A minibinder and its variants against a Verrucomicrobiota carbohydrate-binding domain-containing protein

The starting design is an 83-residue minibinder that lies mainly against two loop regions of its target, a carbohydrate-binding domain-containing protein from Verrucomicrobiota. All structures and binding effects described here are computed predictions rather than measurements.

Target sequence, which may be one domain of the protein: MQTSTLKKSVSLLLGLCFFATSALAQRVEVTADKPEFDDLQSPELGGNTGKKKWDPKDWLEVEVKLKLQAKPEPKDGFVDNLQIRWFVAVEDPVGKGYFLLEKDVTYVNIPVDEEVFASVYLAPSTIKRLTGGDRAGKQAVWGVAGEVTYNGTKVAEFSSKPTKEWWKSTKLARTDKFPLMSKGDTPFKFLWWDRYLQEQEGRR

Starting design: MPPEEIVVLDVAVPMKYLKDGKIKYLVAFEYKNAKGVVRQAIYISSNLEDVLAVKPGERYRARFEKRKLKGKPETQAVYIEKL

Predicted complex (target, then binder):
């Protein structure tokens, strides 16, 4: 009798504790600048430092500058994590429409009151598939955008285009043919590390 | 900035890239400064042997500056000499 009542009380108390903890979470405000995208030549990693012929190739970089404020202000000056859902609209190389490319990236240890950067990429082989090799990768991109989330709540958005929330259009098709890559999955992971947000380590 | 004594802790594989039609070699490395603080920097040279000389576990005297790489500021060892 007492044990069954106690188990129910414990479950209810744990539920209340989780709810109360969520209500006490930090309020995070994010200012996001207009995003930019451009072609960016990667350095060639070590396996081709010898006499082999080298033909440098461009990636497409999509980049945004952010600034975070938190209330109450964290004692150590950091927010634990932040998620960006990235959107890139590219021309269908075969048809007449557009594909919407998406990538979720989680960032950790985000300093407050500092300008920080985040980025995603299209690899050279993906660009070749998009352009047939005849155009720069940026010429296949119509627009870029993102939604910034803290603890499941959208706190900012950014877009290269003035049309409100164009990435929500049902006229944009989905595809797996043109994957977006986080910076940590590219040769750029070795560069500008203190400029860019630290990415959460994935399963790789 | 004045030169400082460092210990190189880790070195990424060497990279090459083009700048103004010329090949440059780059190494990214992690180091510990004299105060025991871990930092990251790059070293760039036109000579591959120069970047290959930066090795983990070795001591160096280096001077660091913020310089642009592909239009973005990067902490660069503008001078690095093995001790």
């Amino acid at each position: 009798m007492q044990t069954s009542t106690l188990k129910k009380s414990v479950s209810l108390l744990l539920g209340l504790c989780f709810f109360a903890t969520s209500a006490l979470a930090q309020r995070v405000e994010v200012t996001a600048d207009k995003p930019e995208f451009d072609d960016l030549q990667s350095p060639e990693l070590g396996g081709n430092t010898g006499k082999k012929k080298w033909d440098p190739k461009d990636w497409l970089e999509v980049e945004v500058k952010l600034k975070l404020q938190a209330k109450p202000e964290p004692k150590d000056g950091f927010v634990d994590n932040l998620q960006i859902r990235w959107f890139v609209a590219v021309e269908d190389p075969v048809g007449k429409g557009y594909f919407l490319l998406e990538k979720d990236v989680t960032y950790v240890n985000i300093p407050v009151d500092e300008e920080v950067f985040a980025s995603v990429y299209l690899a050279p082989s993906t660009i070749k598939r998009l352009t047939g090799g005849d155009r720069a990768g940026k010429q296949a991109v119509w627009g870029v955008a993102g939604e910034v989330t803290y603890n499941g709540t959208k706190v900012a958005e950014f877009s290269s285009k003035p049309t409100k929330e164009w990435w929500k259009s049902t006229k944009l098709a989905r595809t797996d043919k043109f994957p977006l890559m986080s910076k940590g999955d590219t040769p750029f992971k070795f560069l500008w590390w203190d400029r860019y947000l630290q990415e959460q380590e994935g399963r790789r | 900035m004045p030169p400082e004594e460092i210990v190189v802790l880790d070195v990424a594989v060497p990279m090459k890239y083009l700048k103004d039609g010329k090949i440059k070699y780059l190494v990214a490395f992690e180091y510990k400064n004299a105060k025991g603080v871990v930092r990251q920097a790059i070293y760039i040279s036109s000579n591959l042997e120069d970047v290959l000389a930066v090795k983990p576990g070795e001591r160096y005297r280096a001077r660091f500056e913020k310089r642009k790489l592909k239009g973005k500021p990067e902490t660069q060892a503008v001078y690095i000499e093995k001790l």

The binder's second strand runs along the target loop around Pro43, with binder Lys16 pairing backbone to backbone with target Glu44. Binder Leu69, Lys70, Lys72 and Glu74 gather around target Trp192 in the other region. Each mutant is compared with the reference, meaning the best design so far, which is initially the starting design.

Mutant 1. E74I replaces a glutamate on the binder's sixth strand that touches target Leu191 and hydrogen bonds with Trp192, including its backbone. The substitution is predicted to be harmless but brings no gain, so the reference stands. Ile74 loses the hydrogen bonds yet still rests against Trp192. New nonpolar contacts elsewhere, such as binder Met15 with target Leu191, may offset the loss.

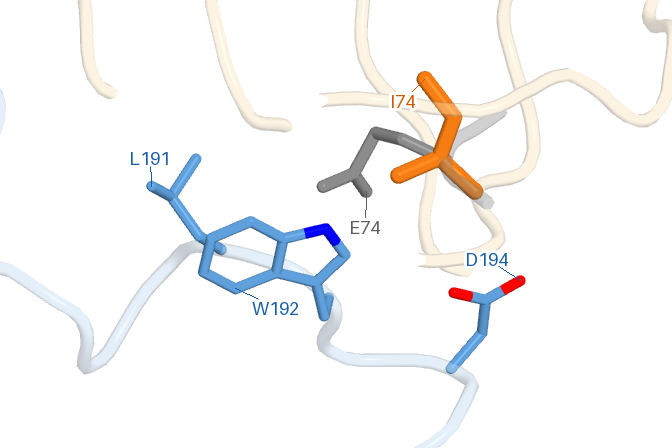
E74I is shown beside target Leu191, Trp192 and Asp194, with the old side chain gray, the new one orange and target residues blue. Only one of the repeated predictions is pictured each time, with dashes for its possible hydrogen bonds; the text goes by what most predictions agree on, which may be fewer bonds.

Mutant 2. K72N changes a sixth-strand lysine that forms salt bridges with target Glu61 and Glu63, hydrogen bonds to Tyr196 and lies against Trp192 and Arg195. Predicted affinity falls sharply, and Lys72 stays. The mutant cannot be placed on the target with confidence. A short, neutral asparagine presumably cannot replace a positive charge that reaches both glutamates.

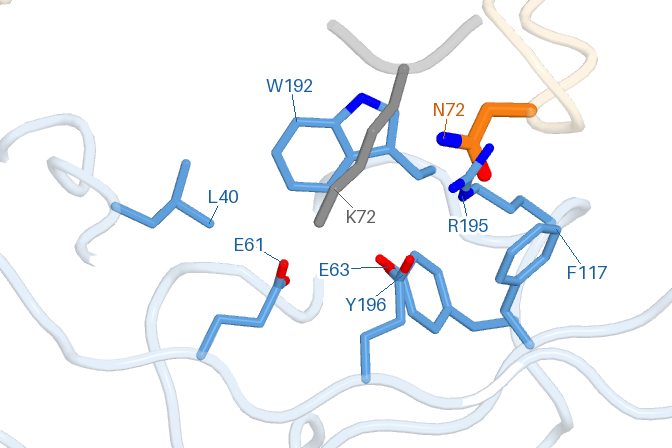
K72N is laid onto the reference pose near target Glu61, Glu63, Trp192, Arg195 and Tyr196.

Mutant 3. L18Y puts tyrosine in place of a second-strand leucine that rests on target Trp54. The mutant is inferior by the score and is set aside. Its binding pose is uncertain, so no new contacts can be assigned. The larger ring may fit poorly in a space that accepts leucine.

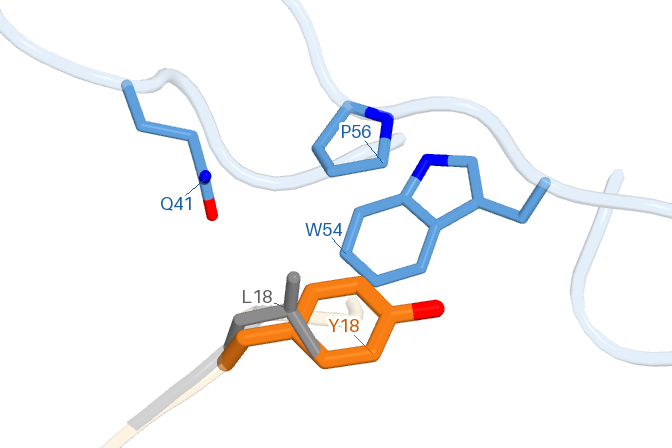
L18Y is superimposed on the reference pose with target Gln41, Trp54 and Pro56.

Mutant 4. Q40H alters a glutamine on the binder's fourth strand that lies against target Trp193. The modelled interface improves, and this mutant becomes the reference. His40 keeps the contact and adds a hydrogen bond to Trp193, while binder Ala28 meets target Phe190. A flat, polar ring plausibly suits the tryptophan well enough to outweigh a lost salt bridge between binder Lys66 and target Asp194.

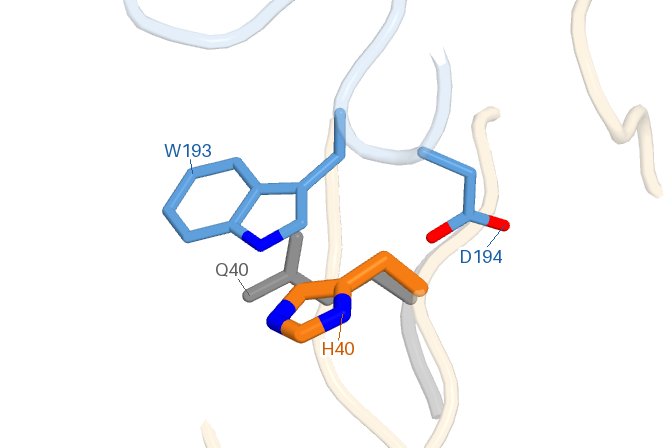
Q40H appears next to target Trp193 and Asp194.

Mutant 5. H40T exchanges that histidine, with its packing and hydrogen bond to target Trp193, for threonine. This is predicted to be harmful, so His40 is kept. Thr40 still touches Trp193 but hydrogen bonds to target Asp194 instead, and binder Ala28 leaves target Phe190. The small side chain probably covers the tryptophan less well than a ring does.

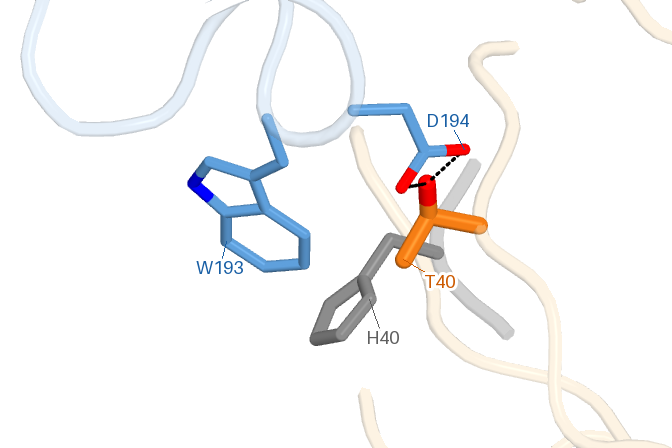
H40T is drawn with target Trp193 and Asp194.

Mutant 6. L18W replaces the leucine that, in the current reference, contacts target Trp54 and Pro56 and makes a backbone hydrogen bond to Gln41. Predicted affinity falls, and Leu18 remains. Trp18 finds no consistent contact with the target, and binder Met15 loses its hold on target Leu45 and Phe190. Together with the tyrosine result, this suggests that large aromatics here disturb how the strand sits.

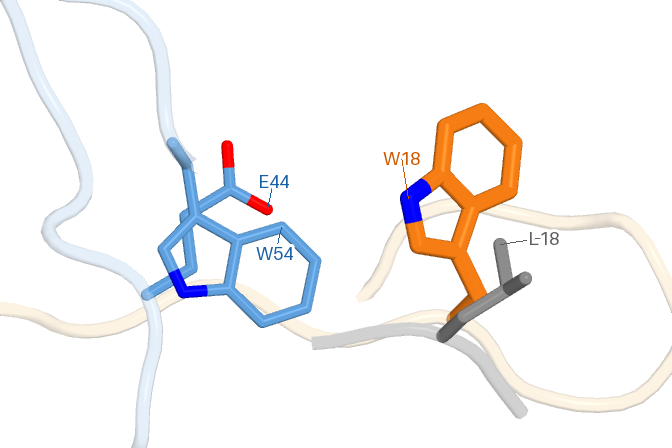
L18W is shown near target Glu44 and Trp54, with the reference binder laid onto the mutant's pose.

Mutant 7. V13P changes a valine that touches target Leu45 from the loop leading into the binder's second strand. The mutant is superior by the score and becomes the reference, now Q40H/V13P. Pro13 lies against target Phe190, although the backbone hydrogen bond from binder Leu18 to target Gln41 is lost. Proline often packs well on aromatic rings, and it may also stiffen the loop in a useful shape.

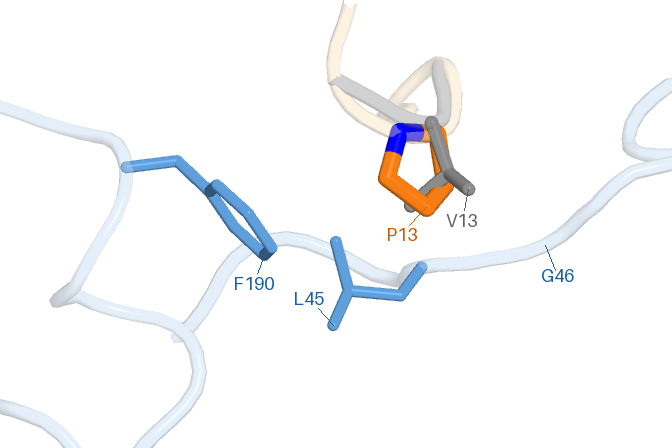
V13P is seen among target Leu45, Gly46 and Phe190.

Mutant 8. Y17D swaps a second-strand tyrosine, which sits against target Pro43, for aspartate. The substitution is predicted to be very harmful and is dropped. No reliable pose emerges. Aspartate is a poor strand former and would bring a charge to a nonpolar contact, and either effect could be responsible.

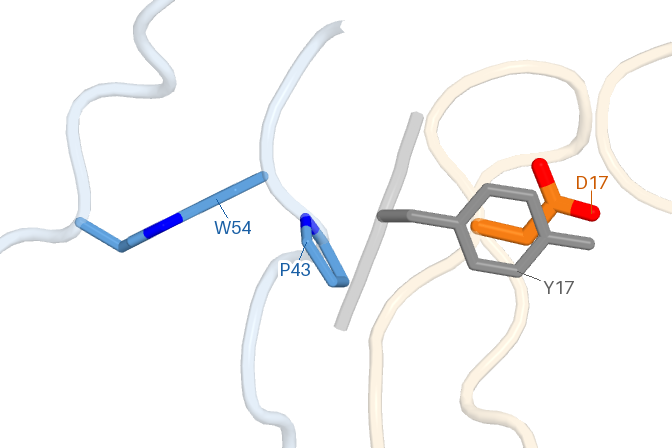
Y17D is pictured with target Pro43 and Trp54.

Mutant 9. M15W replaces a second-strand methionine that spans both target regions, touching Pro43 and Leu45 on one side and Phe190 and Leu191 on the other. The modelled interface deteriorates, leaving the reference unchanged. Trp15 reaches target Pro187 but gives up Phe190, and binder Tyr17 comes away from target Pro43. The rigid indole seems less able than methionine to follow this surface.

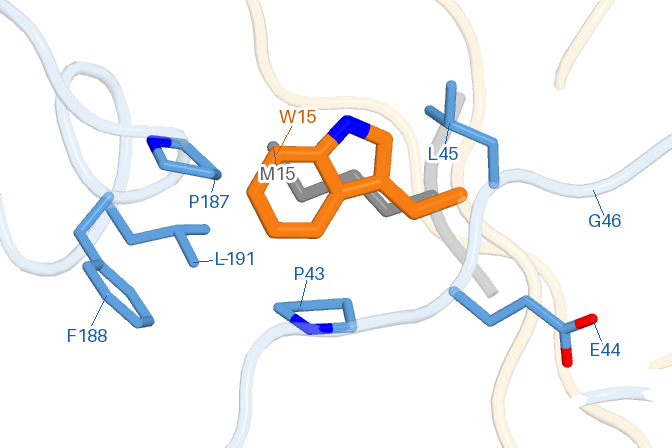
M15W is shown with target Pro43, Leu45, Pro187 and Leu191.

Mutant 10. M15F puts phenylalanine in place of the same methionine among target Pro43, Leu45, Phe190 and Leu191. Predicted affinity falls, so Met15 is retained. Phe15 keeps these contacts except for Phe190, while binder Tyr17 gains one with target Trp54. Both aromatics lose Phe190, which suggests that flexibility matters more here than hydrophobic bulk.

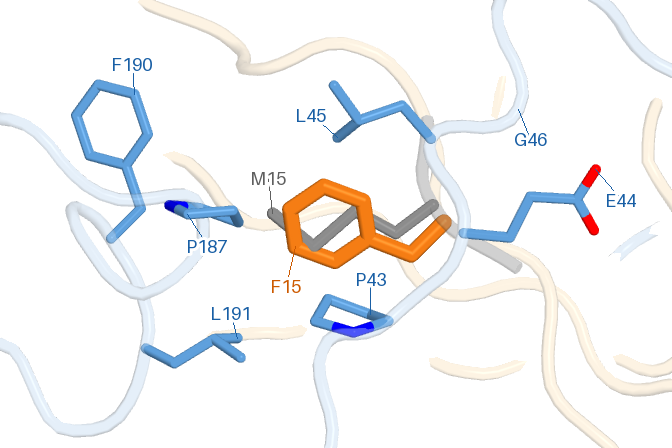
M15F appears among target Pro43, Leu45, Phe190 and Leu191.

Mutant 11. L69F alters a fifth-strand leucine that nestles against target Leu191 and Trp192 and makes a backbone hydrogen bond to the latter. Predicted affinity is about level, and the reference stands. Phe69 preserves those interactions and reaches target Pro43, but binder Met15 loses Leu191. The gain and loss may cancel.

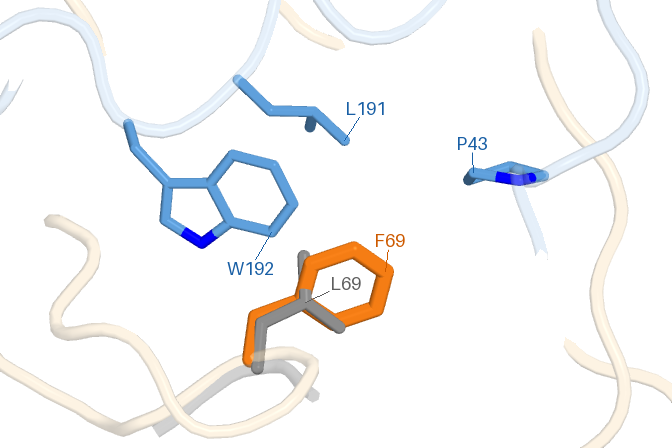
L69F is drawn beside target Pro43, Leu191 and Trp192.

Mutant 12. E74R reverses the charge of the binder glutamate that touches target Trp192 and hydrogen bonds to its backbone. By the score the mutant is far inferior, and Glu74 stays. No dependable pose is found. Since isoleucine is tolerated in the starting design, lost hydrogen bonding alone is an unlikely cause. Arginine's length, or its positive charge near binder Lys72, is more plausible.

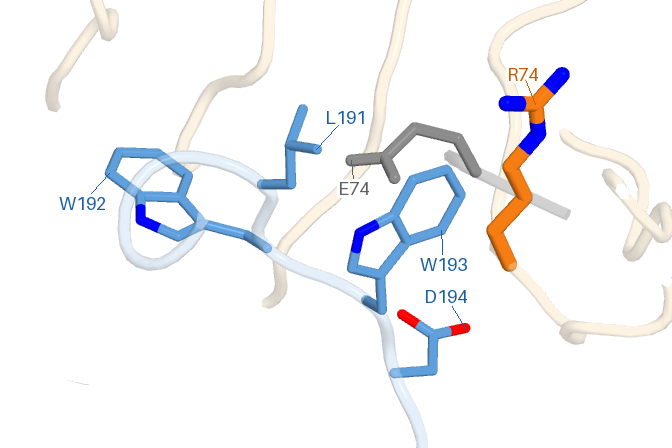
E74R is shown along target Leu191, Trp192, Trp193 and Asp194.

Mutant 13. K70L replaces a binder loop lysine that lies against target Leu40 and Trp192. Predicted affinity rises greatly, and the reference becomes Q40H/V13P/K70L. Leu70 contacts target Gln41 and Trp192, and binder Leu18 regains its backbone hydrogen bond to Gln41. Binder Leu26 loses target Leu191, and binder Lys72 loses a backbone hydrogen bond to Trp192. The lysine has no salt bridge to the target, so leucine probably supplies packing without the cost of partly burying a charge.

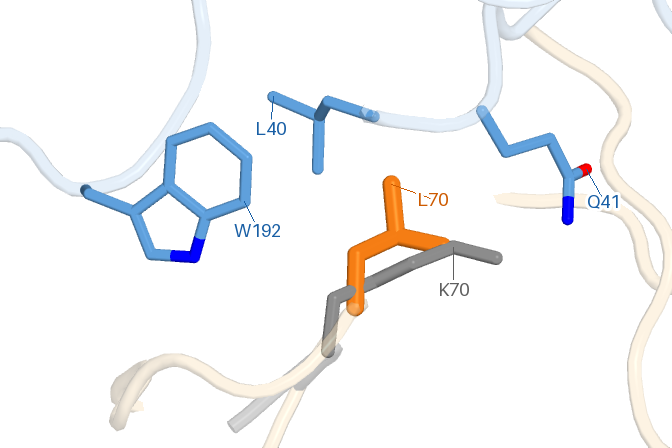
K70L is seen with target Leu40, Gln41 and Trp192.

Mutant 14. L48I changes a leucine in the binder's first helix that only grazes target Gly47. The modelled interface is about as good as before, and the substitution is not adopted. Ile48 makes fuller contact with target Gly47 and Asn48, but these residues offer little nonpolar surface, which may be why nothing is gained.

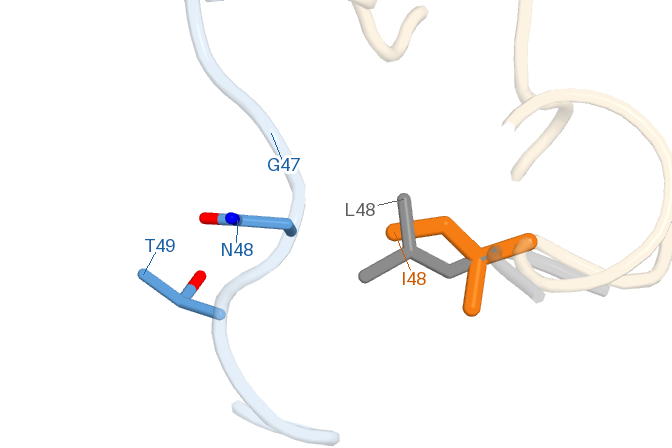
L48I appears beside target Gly47, Asn48 and Thr49.

Mutant 15. L69D introduces aspartate where the binder's leucine meets target Leu191 and Trp192 and forms its backbone hydrogen bond. The modelled interface deteriorates severely, so Leu69 is kept. Asp69 has no lasting contact with the target, although other binder residues now touch Leu191. With leucine and phenylalanine both accepted, the position appears to need a hydrophobic side chain.

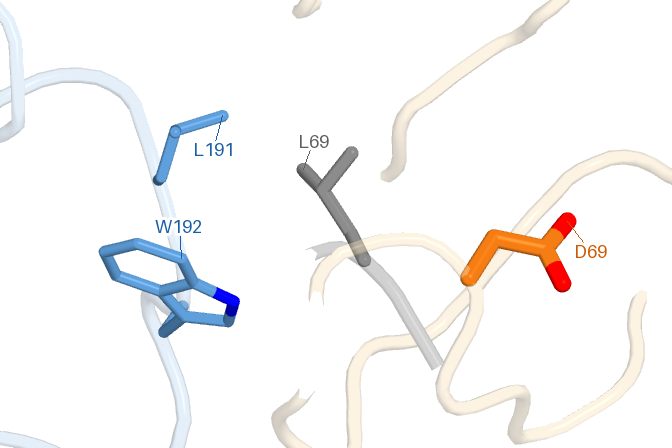
L69D is pictured with target Leu191 and Trp192.

Mutant 16. Y17L exchanges the binder tyrosine on target Pro43 for leucine. The substitution is predicted to be harmless, with no advantage that would change the reference. Leu17 merely brushes target Gln41 and Trp54, while binder Leu26 recovers its contact with target Leu191. The ring's contact with Pro43 thus seems dispensable, and the Y17D result more likely reflects aspartate itself.

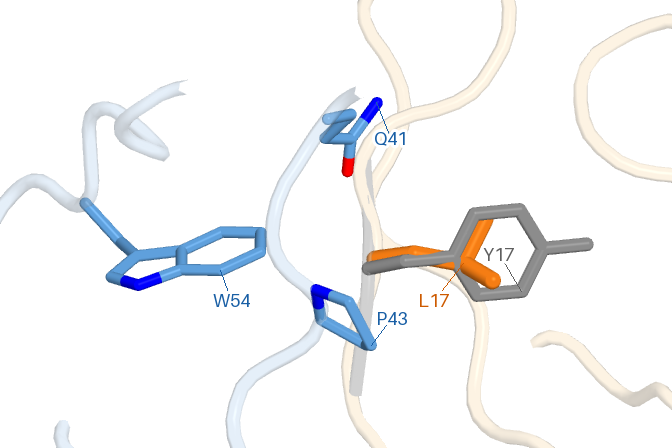
Y17L is drawn near target Gln41, Pro43 and Trp54.

The best design overall is Q40H/V13P/K70L, which is far superior to the start by the score and has a confidently predicted interface.

Its sequence: MPPEEIVVLDVAPPMKYLKDGKIKYLVAFEYKNAKGVVRHAIYISSNLEDVLAVKPGERYRARFEKRKLLGKPETQAVYIEKL

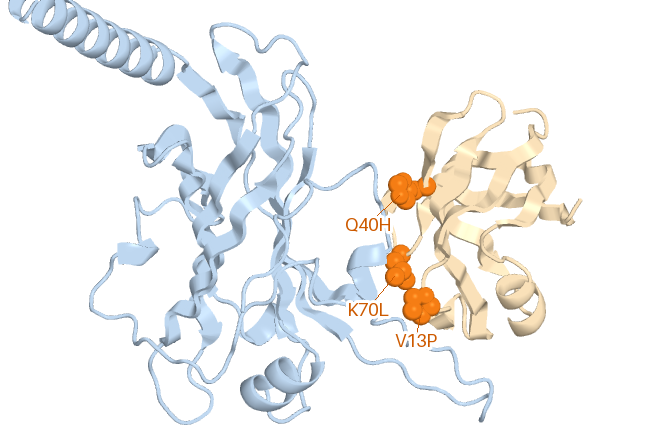
The whole final complex shows the target in pale blue and the binder in pale orange, with the Q40H/V13P/K70L side chains as orange spheres.

The predictions favor a binder that surrounds target Trp192 with hydrophobic side chains, namely leucine or phenylalanine at binder position 69 and leucine at 70, while Lys72 reaches target Glu61 and Glu63. Histidine is the best residue tested at binder position 40, facing target Trp193, and proline at 13 is preferred over valine near target Phe190. On the binder's second strand, which pairs with target Glu44, they favor a flexible methionine at 15 to bridge the two target regions and leucine at 18 against target Trp54 and Pro56.

There is some latitude at binder positions 17 (tyrosine or leucine), 48 (leucine or isoleucine) and 74 (glutamate or isoleucine). The predictions argue against aromatic bulk at 15 and 18 and threonine at 40, and most strongly against aspartate at 17 or 69, arginine at 74 and asparagine in place of Lys72.